The target is a rhodanese domain-containing protein from Candidatus Kaiserbacteria bacterium.

Target sequence: MFGFSLSPKEVSVKEAFEKIGADGHILLDVRTPGEVREVCVAGSKNISLELLENALEDLRGYTSIHVLCRSGSRSAYATQILHSNGITQAKNVAGGMIAWQQESLPTTRG

Starting nanobody, numbered sequentially along the chain: QVQLQESGGGLVQPGGSLRLSCAASGSFIRIKISGWYRQDPGKGRELVALITRNGIINYAGSVKGRFTISRDNAKNTVYLEMSSLKPEDTAVYYCNAYIRLRGKPLEQFWGQGTQVTVSS

Folding the sequences together gives this model.
């Protein structure tokens, strides 16, 4: 895990928000569709954890990927899956939706 | 210094179409996220659609398949193509944008609102 997968590199929710809309960048929400329908990050794309491996080829095209879930746990695992599949640019969003909402950053419903 | 100017609202019959525009004025601005909210009297604003500078789009479920959001980065303008309009789409529509001015933090801006009325 260390060295090969890297510990999931993390970004803050503020850094993730600043990156939204940048060329080659995607903010990936790996929560369930139900969770996203209730609240999600404005400008994020939902690909739930169970569908993540189906999207690997689409994700390879992004030069920057930030991965988000509710608390950071599922997204850390998702980041490891991405790293194991050669998508080493992926970074975990520390604190997930909880931190996002604590910082009053933009949300929407999915 | 930054102003969002909406246009394109009006009265339309059910099943009709309208195109809303929102132009951001100002020098040296960079729009990161922009979109549309709507508000019924006595209620809060609800999201309709938003789009990021690089094309990631979110729609409210009630408008998916009927509304299309797009942007023109050269003109700093966001558009909402509304089709198959229903009476429940009647609301004031507000442009919203998160904009970076040169040398400043990202800030949120709102337009003045434009009325859309769908009725016989």
């Amino acid at each position: 895990m260390f060295g090969f997968s890297l510990s999931p590199k993390e970004v803050s929710v503020k850094e993730a928000f600043e990156k939204i809309g940048a060329d080659g960048h995607i903010l990936l929400d790996v929560r369930t569709p139900g969770e996203v329908r209730e609240v999600c990050v404005a400008g994020s794309k939902n690909i739930s954890l169970e569908l993540l491996e189906n999207a690997l080829e689409d994700l390879r095209g992004y030069t920057s990927i930030h991965v988000l879930c509710r608390s950071g746990s599922r997204s850390a695992y998702a980041t490891q899956i991405l790293h194991s599949n050669g998508i080493t640019q992926a970074k975990n969003v520390a604190g997930g939706m909880i931190a996002w909402q604590q910082e009053s950053l933009p949300t929407t419903r999915g | 210094q930054v102003q969002l100017q909406e246009s394109g609202g009006g009265l339309v019959q059910p099943g009709g179409s309208l195109r809303l525009s929102c132009a951001a004025s100002g020098s040296f601005i960079r729009i990161k996220i922009s979109g549309w909210y709507r508000q019924d009297p006595g209620k809060g604003r609800e999201l309709v659609a938003l789009i990021t500078r690089n094309g990631i789009i979110n729609y409210a479920g009630s408008v998916k398949g009927r509304f299309t959001i797009s942007r023109d980065n050269a003109k700093n303008t966001v558009y909402l193509e509304m089709s198959s309009l229903k009476p429940e789409d009647t609301a004031v529509y507000y442009c919203n944008a998160y904009i970076r001015l040169r040398g400043k933090p990202l800030e949120q801006f709102w337009g003045q609102g434009t009325q859309v009325t769908v009725s016989s």

All structures and outcomes below are computed predictions, and none is a laboratory measurement.

Q: The starting nanobody is the first template, the design to beat. In its CDR2, L50 rests on target A42, T52 lies against target I20 and G43, and N54 contacts target G21 and A22 while hydrogen-bonding to the backbone of G21, A22 and H25. What do L50I, T52K and N54F do together?

A: They are predicted to impair binding severely, and the template stays. The mutant cannot be placed reliably on the target. Lysine may crowd the interface, and phenylalanine lacks asparagine's hydrogen-bonding amide, but no single substitution can be blamed.

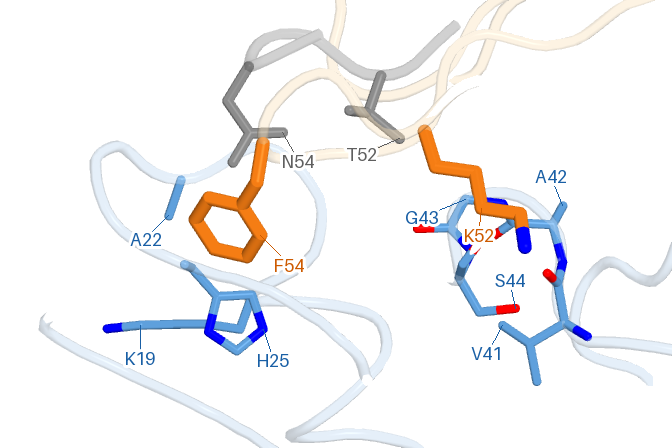
T52K and N54F are overlaid on the earlier design's pose near target A22, H25 and G43, with old side chains gray, new ones orange and target residues blue. Only one of the repeated predictions is pictured each time, with dashes for its possible hydrogen bonds; a bond that most other predictions lack is treated as absent in the text.

Q: Binder Y59, in CDR2, only grazes target R109 and G110. How does Y59R fare?

A: It is superior by the score and becomes the template. R59 has no lasting contact with the target. Elsewhere, binder K32 settles against target I20, while binder L50 leaves target A42. These contacts offer no clear explanation for the gain.

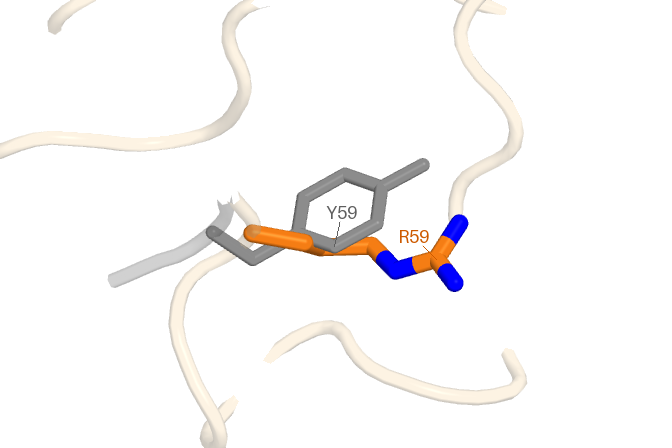
Y59R is shown with no target residue near enough to be drawn.

Q: Binder I56, also in CDR2, brushes target G43 and S44. What happens when I56A shortens it?

A: The mutant is expected to be a much weaker binder and is dropped. No dependable pose emerges. Such light contacts hardly account for this, though the branched hydrophobic side chain may help support CDR2.

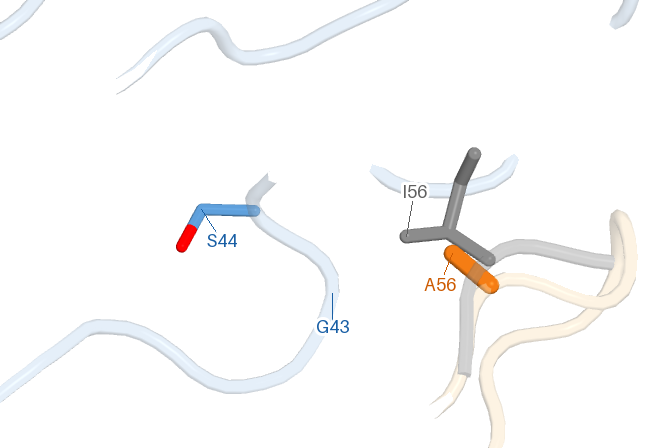
I56A is shown beside target G43 and S44.

Q: Binder N58, in CDR2, hydrogen-bonds to the backbone of target G43. What is the effect of N58D?

A: It is predicted to be highly damaging, so N58 stays. The mutant's position on the target is uncertain. Aspartate has nearly the same shape as asparagine but cannot donate a side-chain hydrogen bond, and its negative charge probably sits poorly near backbone carbonyl oxygens.

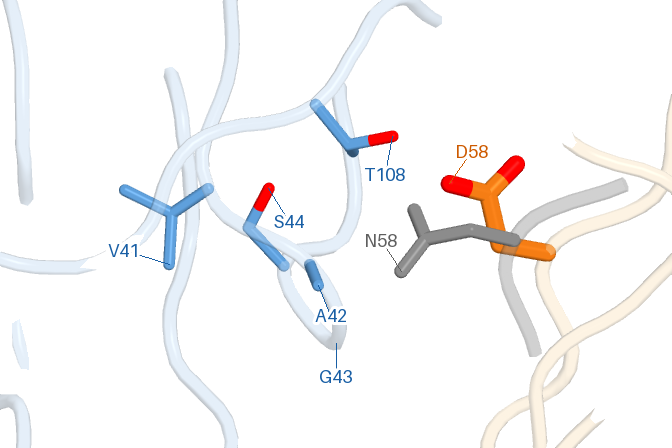
N58D is shown with target V41, A42, G43, S44 and T108.

Q: Binder T52 nestles against target I20 and G43. What follows from T52S, which removes a methyl group?

A: The mutant is inferior by the score and is not kept. S52 merely skims target G21. Binder K32 loses its packing against target I20, and binder N54 loses both its backbone hydrogen bond with target G21 and its packing against A22. The methyl probably fills a small space and steadies its neighbours.

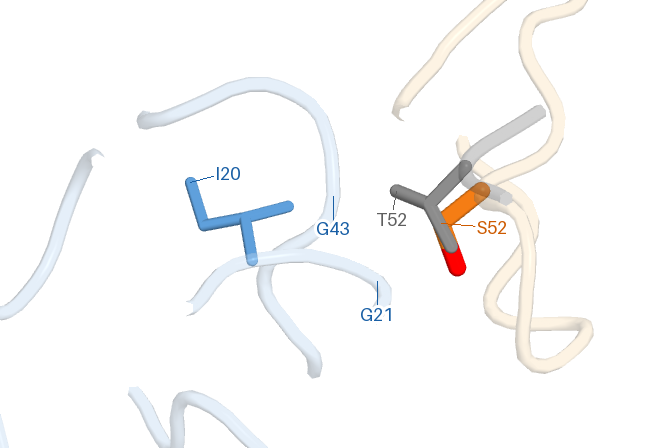
T52S is shown near target I20, G21 and G43.

Q: Binder R53, in CDR2, leans on target G21. What does R53Y do?

A: It is predicted to impair binding, so the template keeps R53. Tyrosine still touches target G21, but binder T52 loses contact with target I20. The rigid ring may shift the loop without adding anything in return.

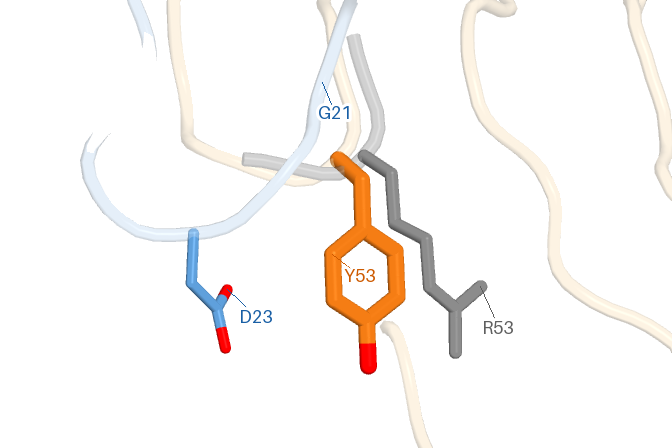
R53Y is shown with target G21 and D23.

Q: In CDR1, binder K32 lies against target F17 and I20 and hydrogen-bonds to the backbone of E18 and I20. How does K32R compare?

A: It is predicted to improve binding greatly and becomes the template. R32 keeps those hydrogen bonds and lies along target I20, G21 and A22. Binder R30 gains a salt bridge with target D23, L50 returns to target A42, and T52 trades target I20 for G21. Binder R53 loses its packing against G21, and N54 its backbone bond to that residue.

The target's helix ends here, which typically leaves carbonyl oxygens exposed. Arginine's broad, positive guanidinium group probably caps them better than lysine's amine does.

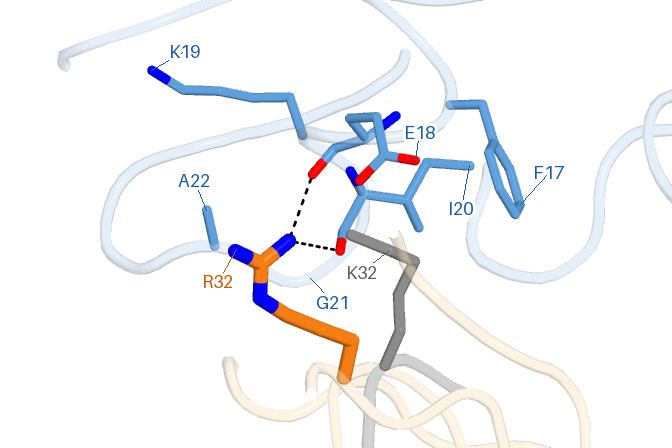
K32R is shown against target residues F17 to A22.

Q: Binder P105, in CDR3, has only a glancing contact with target E18. What comes of P105N?

A: It is predicted to be neutral, and the template is unchanged. N105 fits more closely against target E18, but this extra contact apparently adds little.

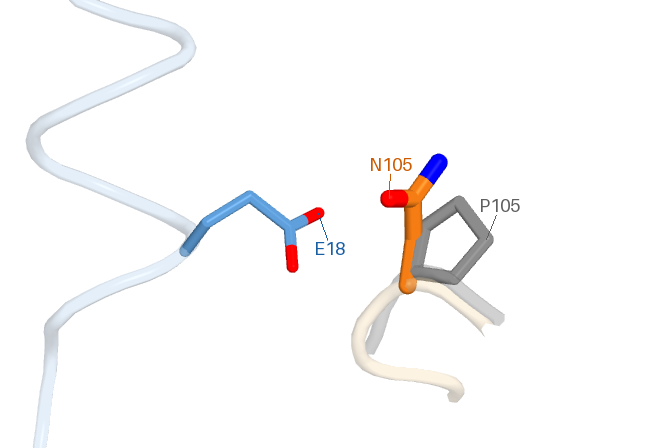
P105N is shown beside target E18.

Q: Binder R32 hydrogen-bonds to the backbone of target E18 and I20 and covers I20 to A22. What does reversing its charge with R32D do?

A: The substitution is predicted to be strongly deleterious, and R32 stays. D32 retains only faint contact with target I20 and G21. Binder R30 loses its salt bridge, T52 its contact with target G21, and L106 a backbone hydrogen bond to target E18. New packing by binder Y37, N54 and N58 does not compensate. A short, negative side chain with no donor is probably a poor match for the end of this helix.

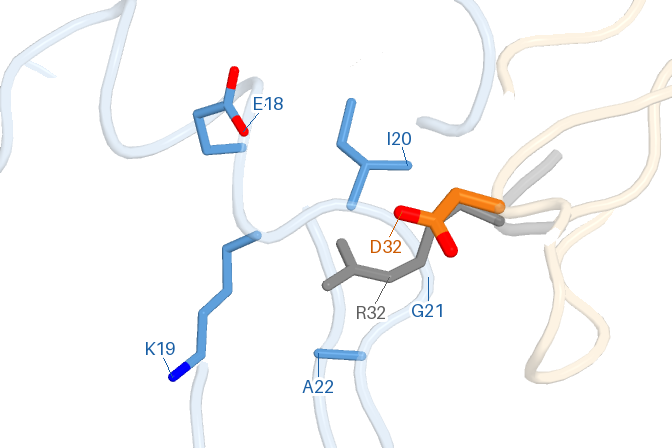
R32D is shown with target residues E18 to A22.

Q: Binder S34, in CDR1, has no persistent target contact, while N58 hydrogen-bonds to the backbone of target G43 and S44. In CDR3, binder L106 rests on target F17 and E18 and makes a backbone hydrogen bond to E18. How do S34M, N58Q and L106M fare together?

A: The mutant is expected to be a stronger binder, and all three substitutions enter the template. Q58 bonds to the backbone of target V41 as well as G43 and S44, and lies against A42 and G43. M106 keeps the F17 contact and the bond to E18, while M34 stays clear of the target. Binder Y98 also reaches target A42. Glutamine's longer reach is a plausible contributor, but the combination does not isolate it.

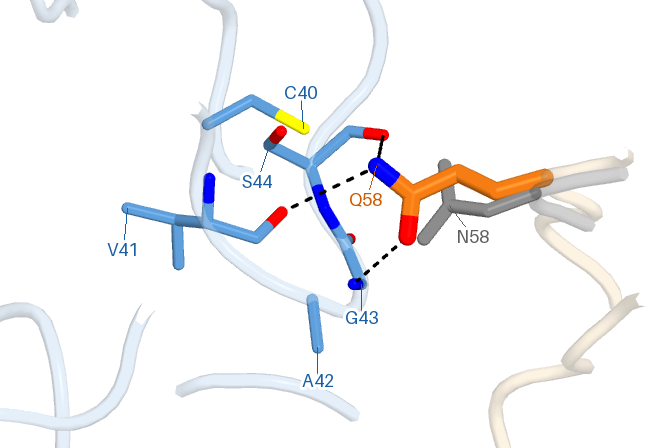
N58Q is shown against target residues C40 to S44.

Q: In the current template, binder R30 of CDR1 only brushes target D23. What is the effect of R30L?

A: It is predicted to be tolerated, with no clear gain, so R30 stays. L30 makes no steady contact. Binder R32 adds a hydrogen bond to the backbone of target K19, N54 meets target A22, and M106 meets target E18. The earlier salt bridge to D23 therefore seems dispensable.

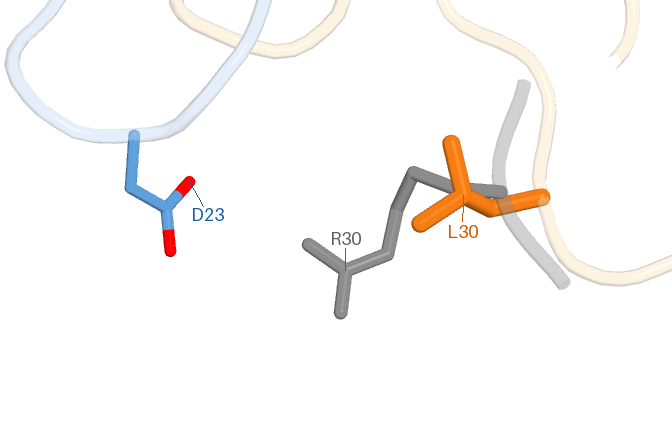
R30L is shown near target D23.

Q: Binder L50 sits on target A42. What happens when L50F puts an aromatic ring there?

A: By the score, the mutant is far inferior, and it is set aside. F50 still touches target A42, but binder Q58 loses its hydrogen bond to the backbone of target S44. The ring may be too bulky to let CDR2 sit closely against this loop.

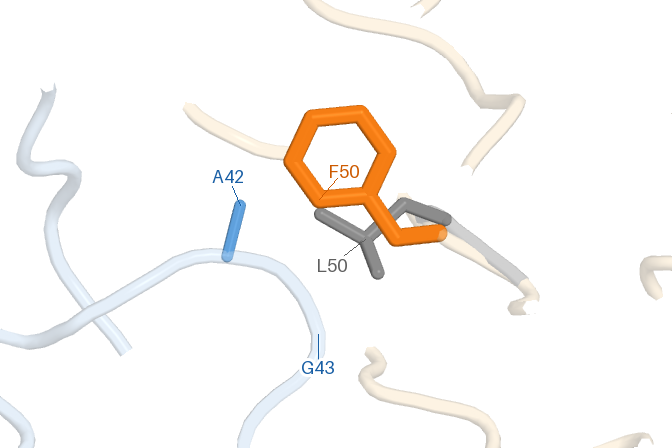
L50F is shown with target A42 and G43.

Q: Binder T52 now rests against target G43. How does T52N fare?

A: Binding is predicted to be badly impaired, so T52 stays. N52 contacts target G21 instead. Binder I33, N54 and I56 find new contacts with target G43, G24 and K45, respectively, but binder Q58 loses its bond to target S44 and binder R100 its salt bridge with target E18. The larger, more polar amide seems to shift the interface. As with serine, the result suggests that threonine's compact, branched shape matters.

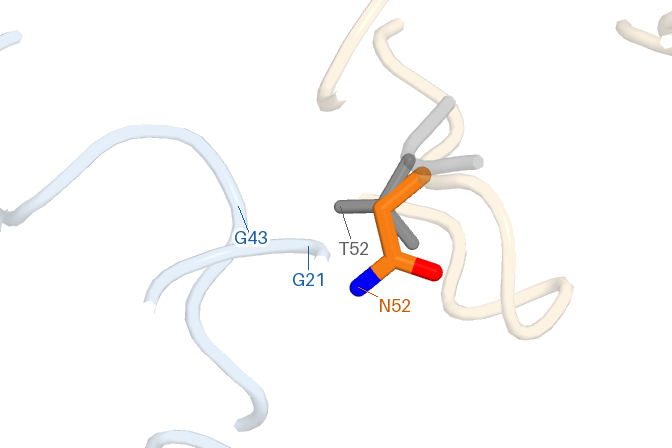
T52N is shown near target G21 and G43.

Q: Binder R32 bonds to the backbone of target E18 and I20, and Q58 to that of target V41, G43 and S44. Binder Y98, in CDR3, lies against target F17, A42 and P106. What do R32L, Q58H and Y98I do together?

A: This mutant is expected to be a far weaker binder and is discarded. L32 and H58 make only glancing contacts, without those hydrogen bonds, and I98 keeps target F17 and P106 but loses A42. Binder M106 also loses its backbone bond to target E18, despite added packing by binder R53, N54 and M106. The missing hydrogen bonds are a likely cause, though the substitutions cannot be judged separately.

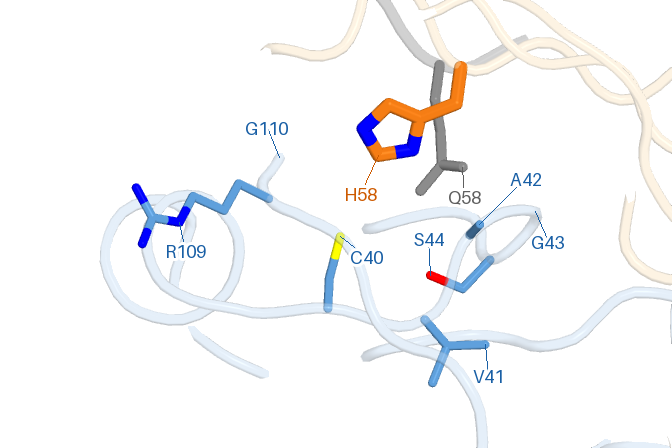
Q58H is shown with target C40 to S44, R109 and G110.

Q: Binder T52 contacts target G43, a residue without a side chain. What does T52F do there?

A: It is predicted to be very damaging, leaving the template as it is. No reliable complex is modelled. With threonine already close to the target's backbone, there is probably no room for a phenyl ring.

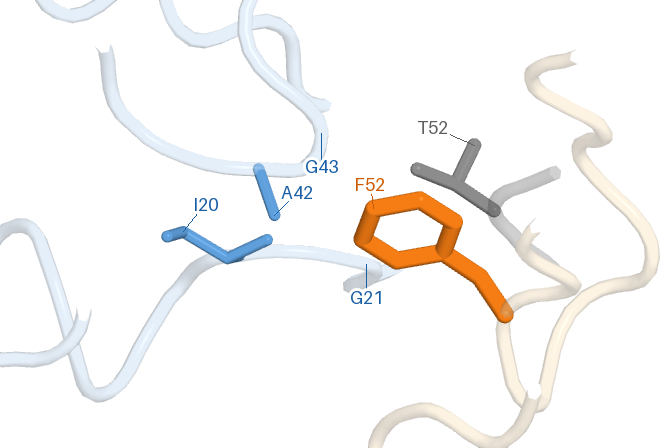
T52F is shown near target I20, G21, A42 and G43.

Q: Binder Q58 lies against target A42 and G43 and hydrogen-bonds to the backbone of V41, G43 and S44. How does Q58S compare?

A: The substitution is predicted to be deleterious, and Q58 is retained. S58 only skims target G43 and S44. Serine can form hydrogen bonds but is probably too short to make these ones, which supports a role for glutamine's reach.

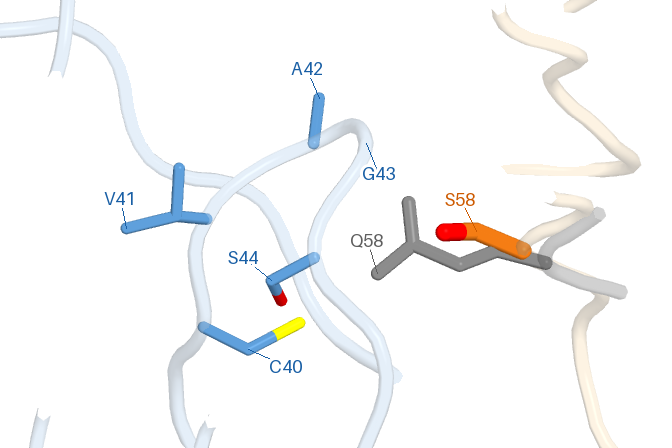
Q58S is shown with target residues C40 to S44.

Q: Binder R53 grazes target G21 and D23. In CDR3, binder M106 touches target F17 and makes a backbone bond to E18, while binder Q108 brushes target P106. What comes of R53G, M106L and Q108E together?

A: The mutant is inferior by the score and is not adopted. G53 still grazes target G21, L106 keeps methionine's contacts, and E108 has no stable partner. Binder Y98 loses target A42. That loss, or a more flexible CDR2, may contribute, but the cause remains unresolved.

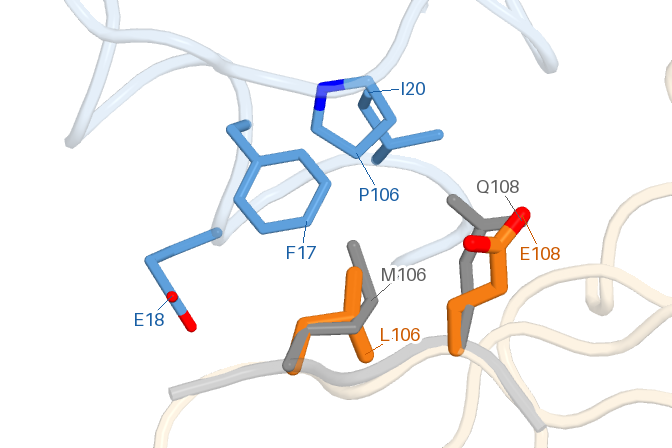
M106L and Q108E are shown with target F17, E18, I20 and P106.

The best design overall carries K32R, S34M, N58Q, Y59R and L106M. It is far superior to the starting nanobody by the score, and its interface is predicted with confidence.

Final sequence: QVQLQESGGGLVQPGGSLRLSCAASGSFIRIRIMGWYRQDPGKGRELVALITRNGIIQRAGSVKGRFTISRDNAKNTVYLEMSSLKPEDTAVYYCNAYIRLRGKPMEQFWGQGTQVTVSS

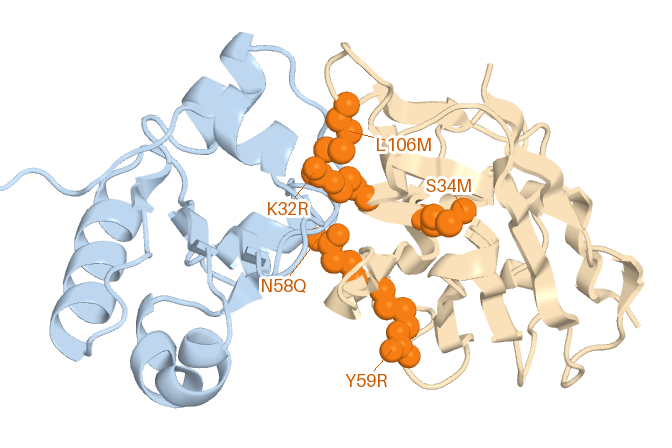
The whole final complex is shown with the target pale blue, the binder pale orange and the side chains that differ from the start as orange spheres.

Against this target, the predictions favor side chains that reach exposed backbone. Arginine at binder position 32 suits the helix end at target E18 and I20, and glutamine at binder position 58 suits the loop from target V41 to S44. Between those sites, binder N54 bonds to the backbone of target A22 and H25.

The predictions also favor closely fitting residues around these bonds: binder L50 on target A42, T52 on target G43, and I56, which contacts target I26 in the final model. Binder I33 lies against target I20 and A42, Y98 spans target F17, A42 and P106, and M106 rests on target F17. Binder R100 forms a salt bridge with target E18, and framework Y37 hydrogen-bonds to target T108, although none of these last five positions was tested alone. Arginine is preferred over tyrosine at binder positions 53 and 59, while positions 30 and 105 appear more permissive.

The changes the predictions disfavor are aspartate at binder positions 32 or 58, aromatic bulk at 50 or 52, serine or asparagine at 52, and short side chains at 56 or 58.